Reshaping a minibinder against an archaeal PadR protein

The starting design is a 64-residue minibinder that lays three helices against its target, an archaeal transcription regulator PadR N-terminal domain-containing protein. All structures and binding outcomes here are computed predictions, not measurements.

Target: MAYERLVEKITRENLWLYVMRLLMDRPMYAYEIRERISEEFGFEPATITVYVVLYAMEREGLLSSFKEESAGKKVARRYYRPTEKGIETFRRGVDLLKETARRLSPPG

Starting design: SIEYELEYILRYSKDYREIFEEIIKRLKEQVEESDDDEDEKILETVQKESEEYIKYFEKKKENQ

In silico complex, binder last:
Amino acid sequence: MAYERLVEKITRENLWLYVMRLLMDRPMYAYEIRERISEEFGFEPATITVYVVLYAMEREGLLSSFKEESAGKKVARRYYRPTEKGIETFRRGVDLLKETARRLSPPG
Amino acid sequence: SIEYELEYILRYSKDYREIFEEIIKRLKEQVEESDDDEDEKILETVQKESEEYIKYFEKKKENQ
Repeated sequence: MAYERLVEKITRENLWLYVMRLLMDRPMYAYEIRERISEEFGFEPATITVYVVLYAMEREGLLSSFKEESAGKKVARRYYRPTEKGIETFRRGVDLLKETARRLSPPG
Repeated sequence: SIEYELEYILRYSKDYREIFEEIIKRLKEQVEESDDDEDEKILETVQKESEEYIKYFEKKKENQ
């Protein structure tokens, strides 16, 4: 219970961290992000959750979006990219995790 | 799990129906412009997930 709850807290409840990490590499569209989270981080968010998180991140100013044609397809897709605020917020989040882990570590 | 994720996000929005409607609208537009069967499957999945949550919240609302 305690460990499984921690896992949910640091993955599904803070999906924005994983989304931001992926988008720092290159812009991506929503379903692409969902698939990459599964491949790179080993957990499978619900499909609707990824879309809602992207929507919320954009409204908070962490991401911006634009339409771009996908290679080999005639249809434009909505791609996301980090904002400066998004990158800074992500770095603060990772620093918090690093410091928390350091402070919880046993001496020696 | 979807309940938990949704409650997290609803801290930033008071009207989950509006968010779900906008997402579904965007997905429907994508399906209309696309020949890719994957896009239709994505829409179907999201619609099913959203409907399950709406039913859950409507049932809780009736019990108040």

Binder I9, I19, F20, I23 and L27 cover a hydrophobic patch formed by target I48, Y51, V52, V53 and Y55. Around it, binder E5, D36 and D39 form salt bridges with target R12, K73 and R77, respectively. Every substitution is made in the binder, starting from the baseline, meaning the best design so far.

Q: Binder R26 lies against target R78, D36 pairs with target K73, and E49 contacts target T47 and I48. Is R26→K/D36→Q/E49→Q predicted to bind more poorly than the baseline?

A: No, it is predicted to be equivalent, and the baseline stands. K26 remains near a like charge, Q36 gives up the salt bridge, and Q49 hydrogen-bonds to the backbone of target T47 and I48.

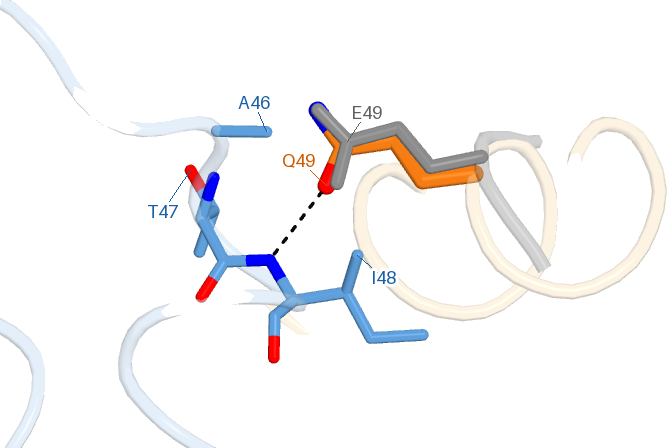
E49→Q, with the old side chain gray, the new one orange, and target A46, T47 and I48 blue. In every panel, a dashed line is a polar contact in that particular model; only those that persist from model to model count as bonds in the text.

Q: Binder E5 pairs with target R12 and hydrogen-bonds to target T49, while S50 grazes target I48. Does E5→Q/S50→F gain or lose affinity?

A: Neither; predicted affinity is about the same, so nothing carries forward. Q5 trades those polar bonds for one to the target A46 backbone, perhaps an even exchange. F50 still hardly reaches the target.

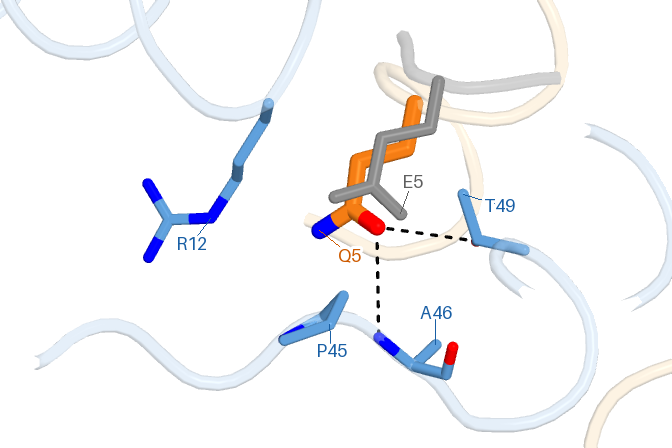
E5→Q beside target R12, P45, A46 and T49.

Q: Binder R26 meets target R78, L27 meets target Y51, and E49 bonds to the target I48 backbone. Would R26→L/L27→Y/E49→W outcompete the baseline?

A: No, it is predicted to lose by a wide margin. No reliable bound arrangement emerges, so contacts cannot explain the result.

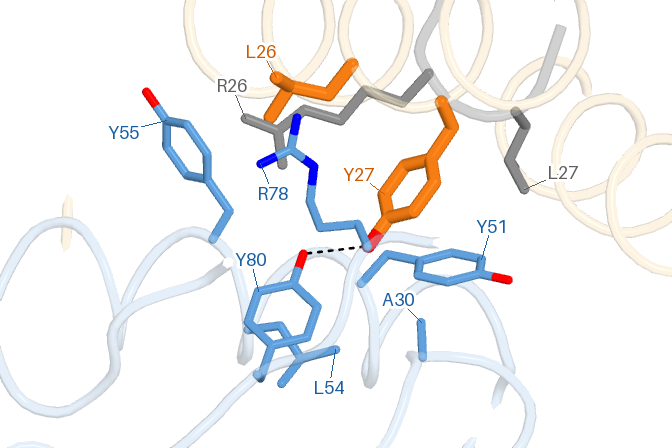
L27→Y and R26→L with target Y51, Y55 and R78.

Q: Binder Y4 touches target E13, E22 touches target Y55, and I23 covers target Y51 and V52. Does Y4→F/E22→D/I23→R tend to improve or spoil binding?

A: It tends to spoil predicted binding. F4 adds target R5 and E8, but D22 loses its contact and R23 keeps only target Y51. A charge in the hydrophobic patch is a plausible cost.

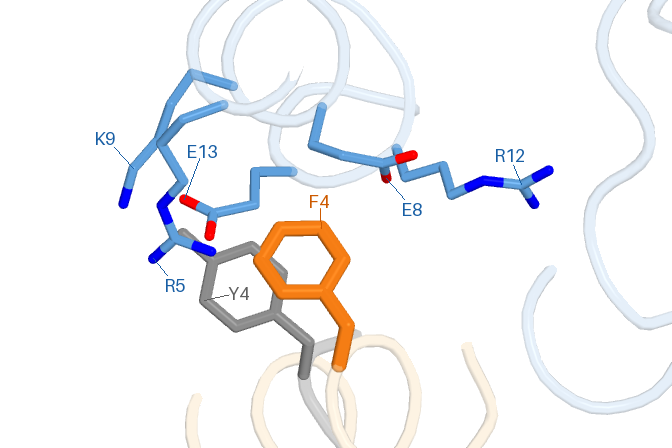
Y4→F near target R5, E8 and E13.

Q: Binder L6 has no stable target contact, I9 covers target V52 and V53, and Q30 skims the target loop from V75 to R77. Is L6→M/I9→V/Q30→E a poorer binder?

A: No, it is a better predicted binder and becomes the baseline. E30 forms a salt bridge with target R77, V9 shifts to target T49, and M6 stays unengaged. Matching an acid to the basic loop likely helps, though no substitution is tested alone.

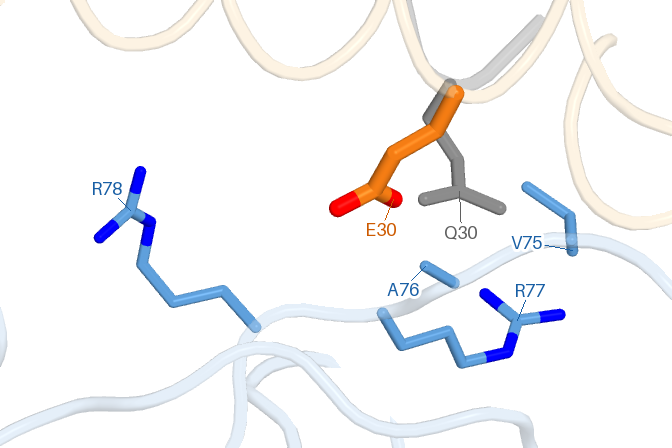
Q30→E beside target V75, A76, R77 and R78.

Q: Binder Y8 rests against target E13 and V53, and D39 pairs with target R77. Explain whether Y8→F/D39→N gains or loses affinity.

A: It gains predicted affinity, and both substitutions carry forward. F8 additionally reaches target T49, while N39 hydrogen-bonds to target R77 and the A76 backbone. Binder S34 and D35 also gain bonds to that loop's backbone. A snugger ring and a better-held loop may both contribute.

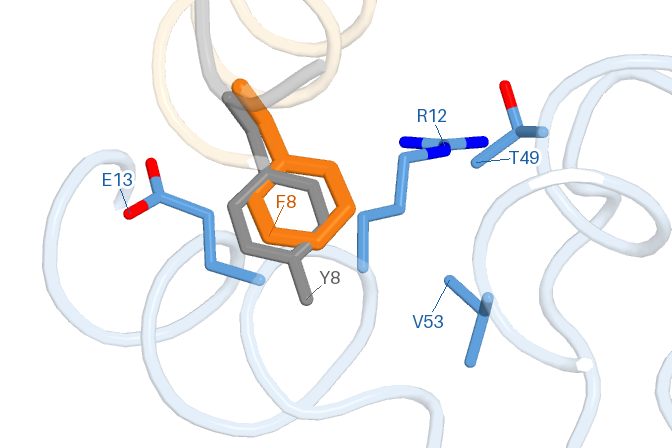
Y8→F among target R12, E13, T49 and V53.

Q: Binder S13 grazes target V52, while S34 touches target V75 and bonds to the target A76 backbone. Would S13→R/S34→M outcompete the baseline?

A: No, its predicted binding is far weaker. R13 sits near target R59, probably repelling it. M34 touches target V75 and R77 but lacks the hydroxyl that lets serine bond to a backbone.

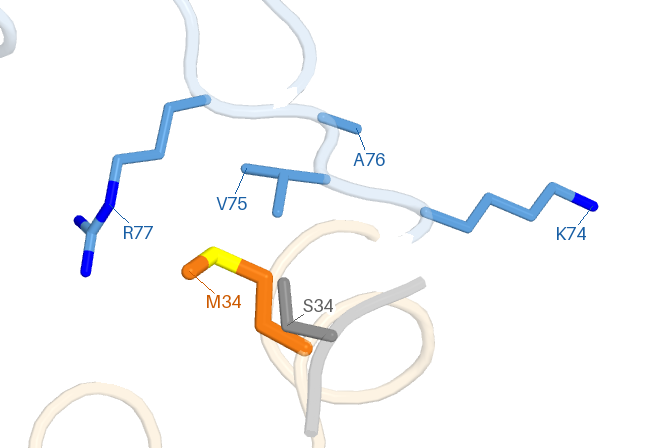
S34→M beside target K74, V75, A76 and R77.

Q: Binder E29 just reaches target K67, and E49 bonds to the backbone of target T47 and I48. Could you say whether E29→Y/E49→K improves or spoils binding?

A: It spoils predicted binding severely. Y29 leans on target K67, but K49 loses the backbone bonds, and binder E5 loses its salt bridge. Exposed backbone amides at the start of a helix favor hydrogen-bond acceptors, which may be why lysine fits badly.

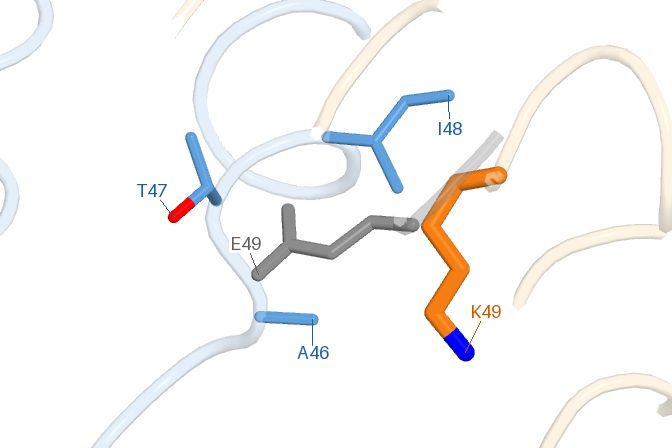
E49→K beside target A46, T47 and I48.

Q: Binder Y4 touches target E8, S13 grazes target V52, and E49 lies along target A46 to I48. Is Y4→A/S13→V/E49→Q a poorer binder?

A: No, it is predicted to bind better and becomes the baseline. V13 settles against target V52, Q49 preserves the backbone bonds, and A4 only brushes target R12. Since E49→Q also appears in an earlier neutral variant, the added hydrophobic contact is an attractive but unproven explanation.

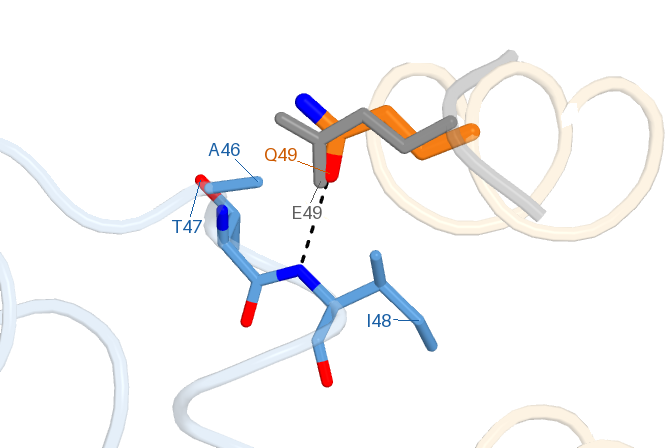
E49→Q with target A46, T47 and I48.

Q: Binder I23 and L27 cover target Y51, with I23 also on target V52. Binder R26 touches target Y55 and R78 and pairs with target E58. Does I23→Q/R26→E/L27→E gain or lose affinity?

A: It loses a great deal of predicted affinity. E26 pairs with target R78 and E27 hydrogen-bonds to target Y51, while Q23 loses target V52. The new polar bonds apparently cannot replace hydrophobic cover.

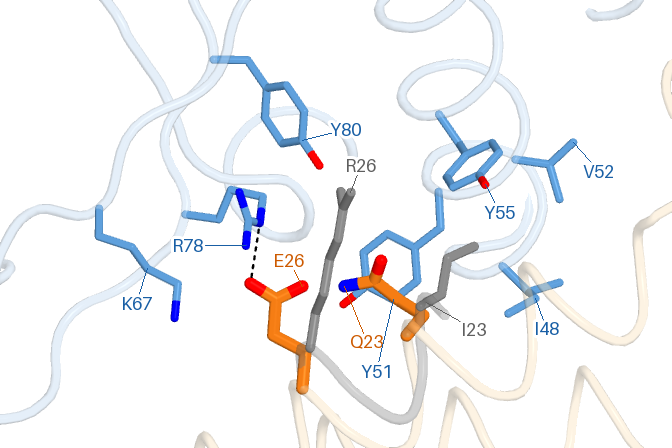
R26→E and I23→Q near target Y51, V52, Y55 and R78.

Q: Binder D15 pairs with target R59, E44 has no lasting target contact, and T45 skims target T47. Would D15→N/E44→K/T45→E outcompete the baseline?

A: Plausibly not; they are predicted to be evenly matched, and the baseline stays. E45 gains a hydrogen bond to target T47, possibly offsetting the salt bridge that N15 loses. K44 remains unengaged.

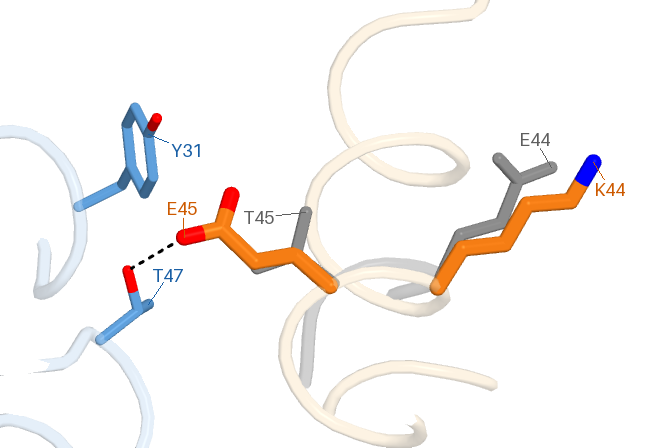
T45→E and E44→K with target Y31 and T47.

Q: Binder K14 has no regular target partner, E22 touches target Y55, and T45 skims target T47. Does K14→P/E22→L/T45→E tend to improve or spoil binding?

A: It seems to do neither in the prediction and is not kept. E45 again bonds to target T47, and P14 makes no stable contact. L22 still meets target Y55, suggesting that this contact needs reach more than charge.

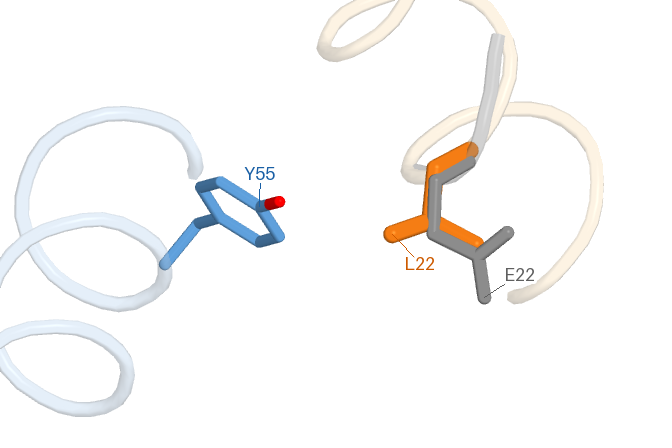
E22→L beside target Y55.

Q: Binder F8 contacts target R12, E13, T49 and V53, R26 pairs with target E58, and I42 touches target Y31 and Y51. Is F8→Y/R26→E/I42→V a poorer binder?

A: Yes, it is predicted to be poorer. Y8 loses target R12 and T49, V42 keeps both tyrosines, and E26 switches to salt bridges with target K67 and R78. The reduced ring contact may matter, as may binder E30 loosening from the target loop.

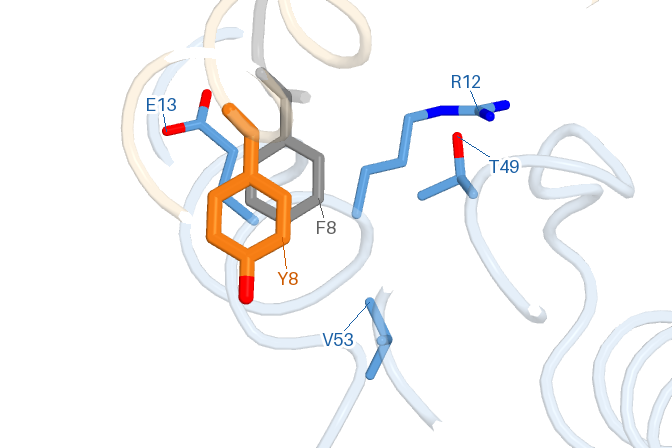
F8→Y among target R12, E13, T49 and V53.

Q: Binder V9 touches target T49, Y12 covers target V53 and A56, and D36 pairs with target R77. Explain whether V9→H/Y12→I/D36→W gains or loses affinity.

A: Its predicted affinity falls sharply. H9 bonds to the target R12 backbone, but I12 disengages, W36 meets target R77 without a salt bridge, and binder E5 leaves target P45 and A46. The bulkier histidine may displace the first helix.

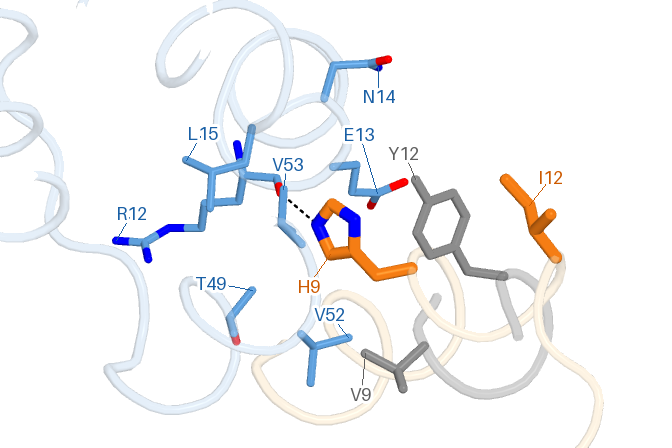
V9→H and Y12→I near target R12, E13, T49 and V53, with the old binder laid onto the new pose.

Q: Binder S1 brushes target R12, L27 touches target Y51, and E38 bonds to target Y29 and pairs with target R77. Would S1→D/L27→F/E38→I outcompete the baseline?

A: No, it is predicted to lose heavily. F27 retains target Y51, but neither D1 nor I38 holds a contact. Losing the glutamate's bonds is a likely cost, and the larger ring may add crowding.

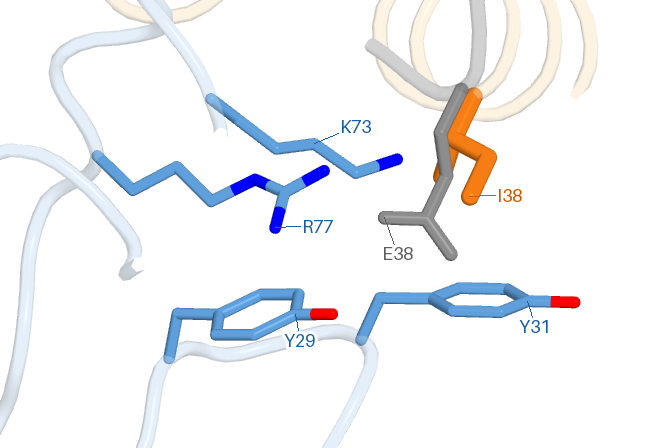
E38→I with target Y29, Y31, K73 and R77.

Q: Binder S1 brushes target R12, E33 skims target K67, K74 and A76, and E38 holds target Y29 and R77. Could you say whether S1→G/E33→P/E38→K improves or spoils binding?

A: It greatly spoils predicted binding. G1 stays marginal, P33 loses touch, and K38 only grazes target Y31. Reversing a charge beside the basic loop probably hurts, and proline may distort the end of the second helix.

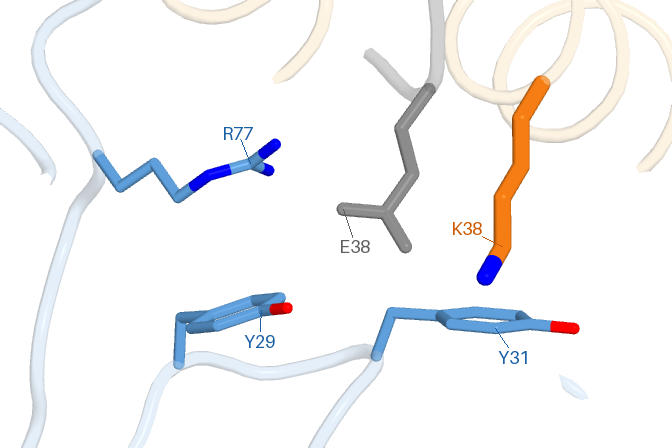
E38→K with target Y29, Y31 and R77.

Q: Binder I19 rests on target Y55, and T45 skims target T47. Is I19→V/T45→E a poorer binder?

A: No, it is about equivalent in the prediction, so the baseline holds. V19 keeps target Y55. E45 bonds to target T47, perhaps balancing the bonds lost from binder D36 to target R77 and from binder E38 to target Y29.

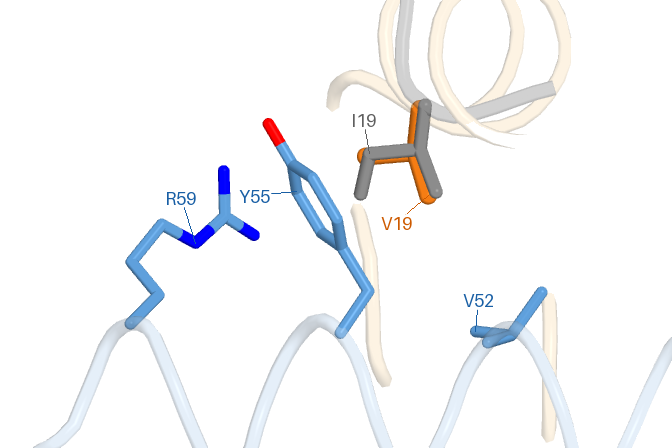
I19→V near target V52, Y55 and R59.

Q: Binder Y12 covers target V53 and A56, while E30 lies along target A76 and R77 and bonds to the target R78 backbone. Does Y12→V/E30→Q gain or lose affinity?

A: It loses predicted affinity. Both new side chains make only glancing contact, and binder S34 and E38 lose their polar bonds to the target. Valine is probably too short, and removing the acid may loosen the hold on the loop.

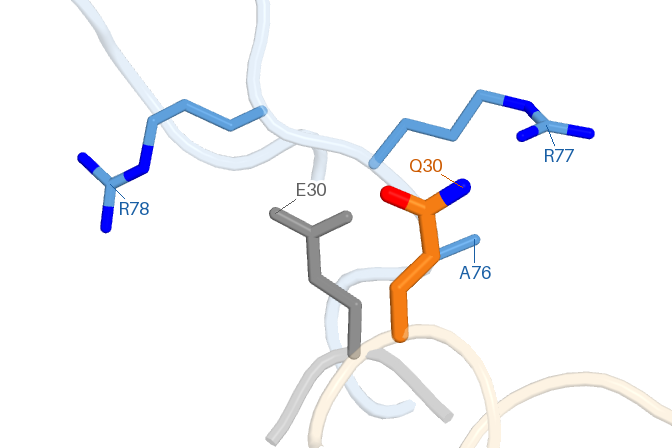
E30→Q beside target A76, R77 and R78.

The best design overall carries Y4→A/L6→M/Y8→F/I9→V/S13→V/Q30→E/D39→N/E49→Q. It is predicted to bind far better than the start, with a confidently modelled interface.

Final design: SIEAEMEFVLRYVKDYREIFEEIIKRLKEEVEESDDDENEKILETVQKQSEEYIKYFEKKKENQ

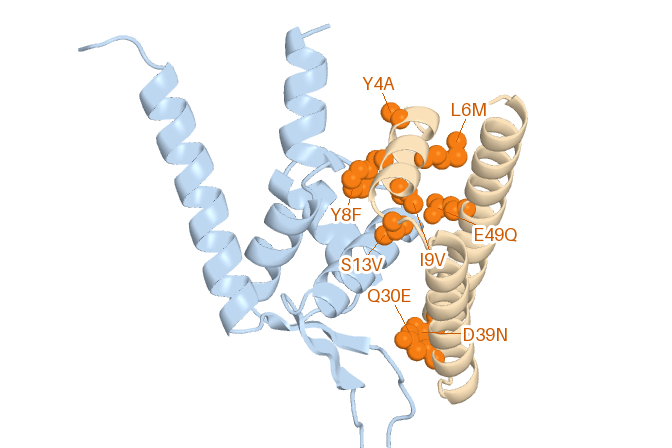
The final complex, with the target pale blue, the binder pale orange, and side chains that differ from the start as orange spheres.

Because the substitutions come in groups, preferences at single positions are inferences. The predictions favor a hydrophobic center over target I48, Y51, V52, V53 and Y55. On the binder, this means aromatic F8, Y12 and F20, small aliphatic side chains at 9 and 13, and aliphatic ones at 19, 23, 27 and 42.

At the rim, they favor binder acids E30 and E38 near target R77, with binder S34 and N39 hydrogen-bonding to that loop's backbone. Binder position 49 suits glutamate or glutamine, either of which can bond to the backbone of target T47 and I48.

The predictions disfavor variants that make binder 23 polar, make 27 charged or aromatic, remove the ring at 12, or put a positive charge at 13, 38 or 49. They also favor keeping the hydrophobic center and the loop contacts intact over trading them for new salt bridges.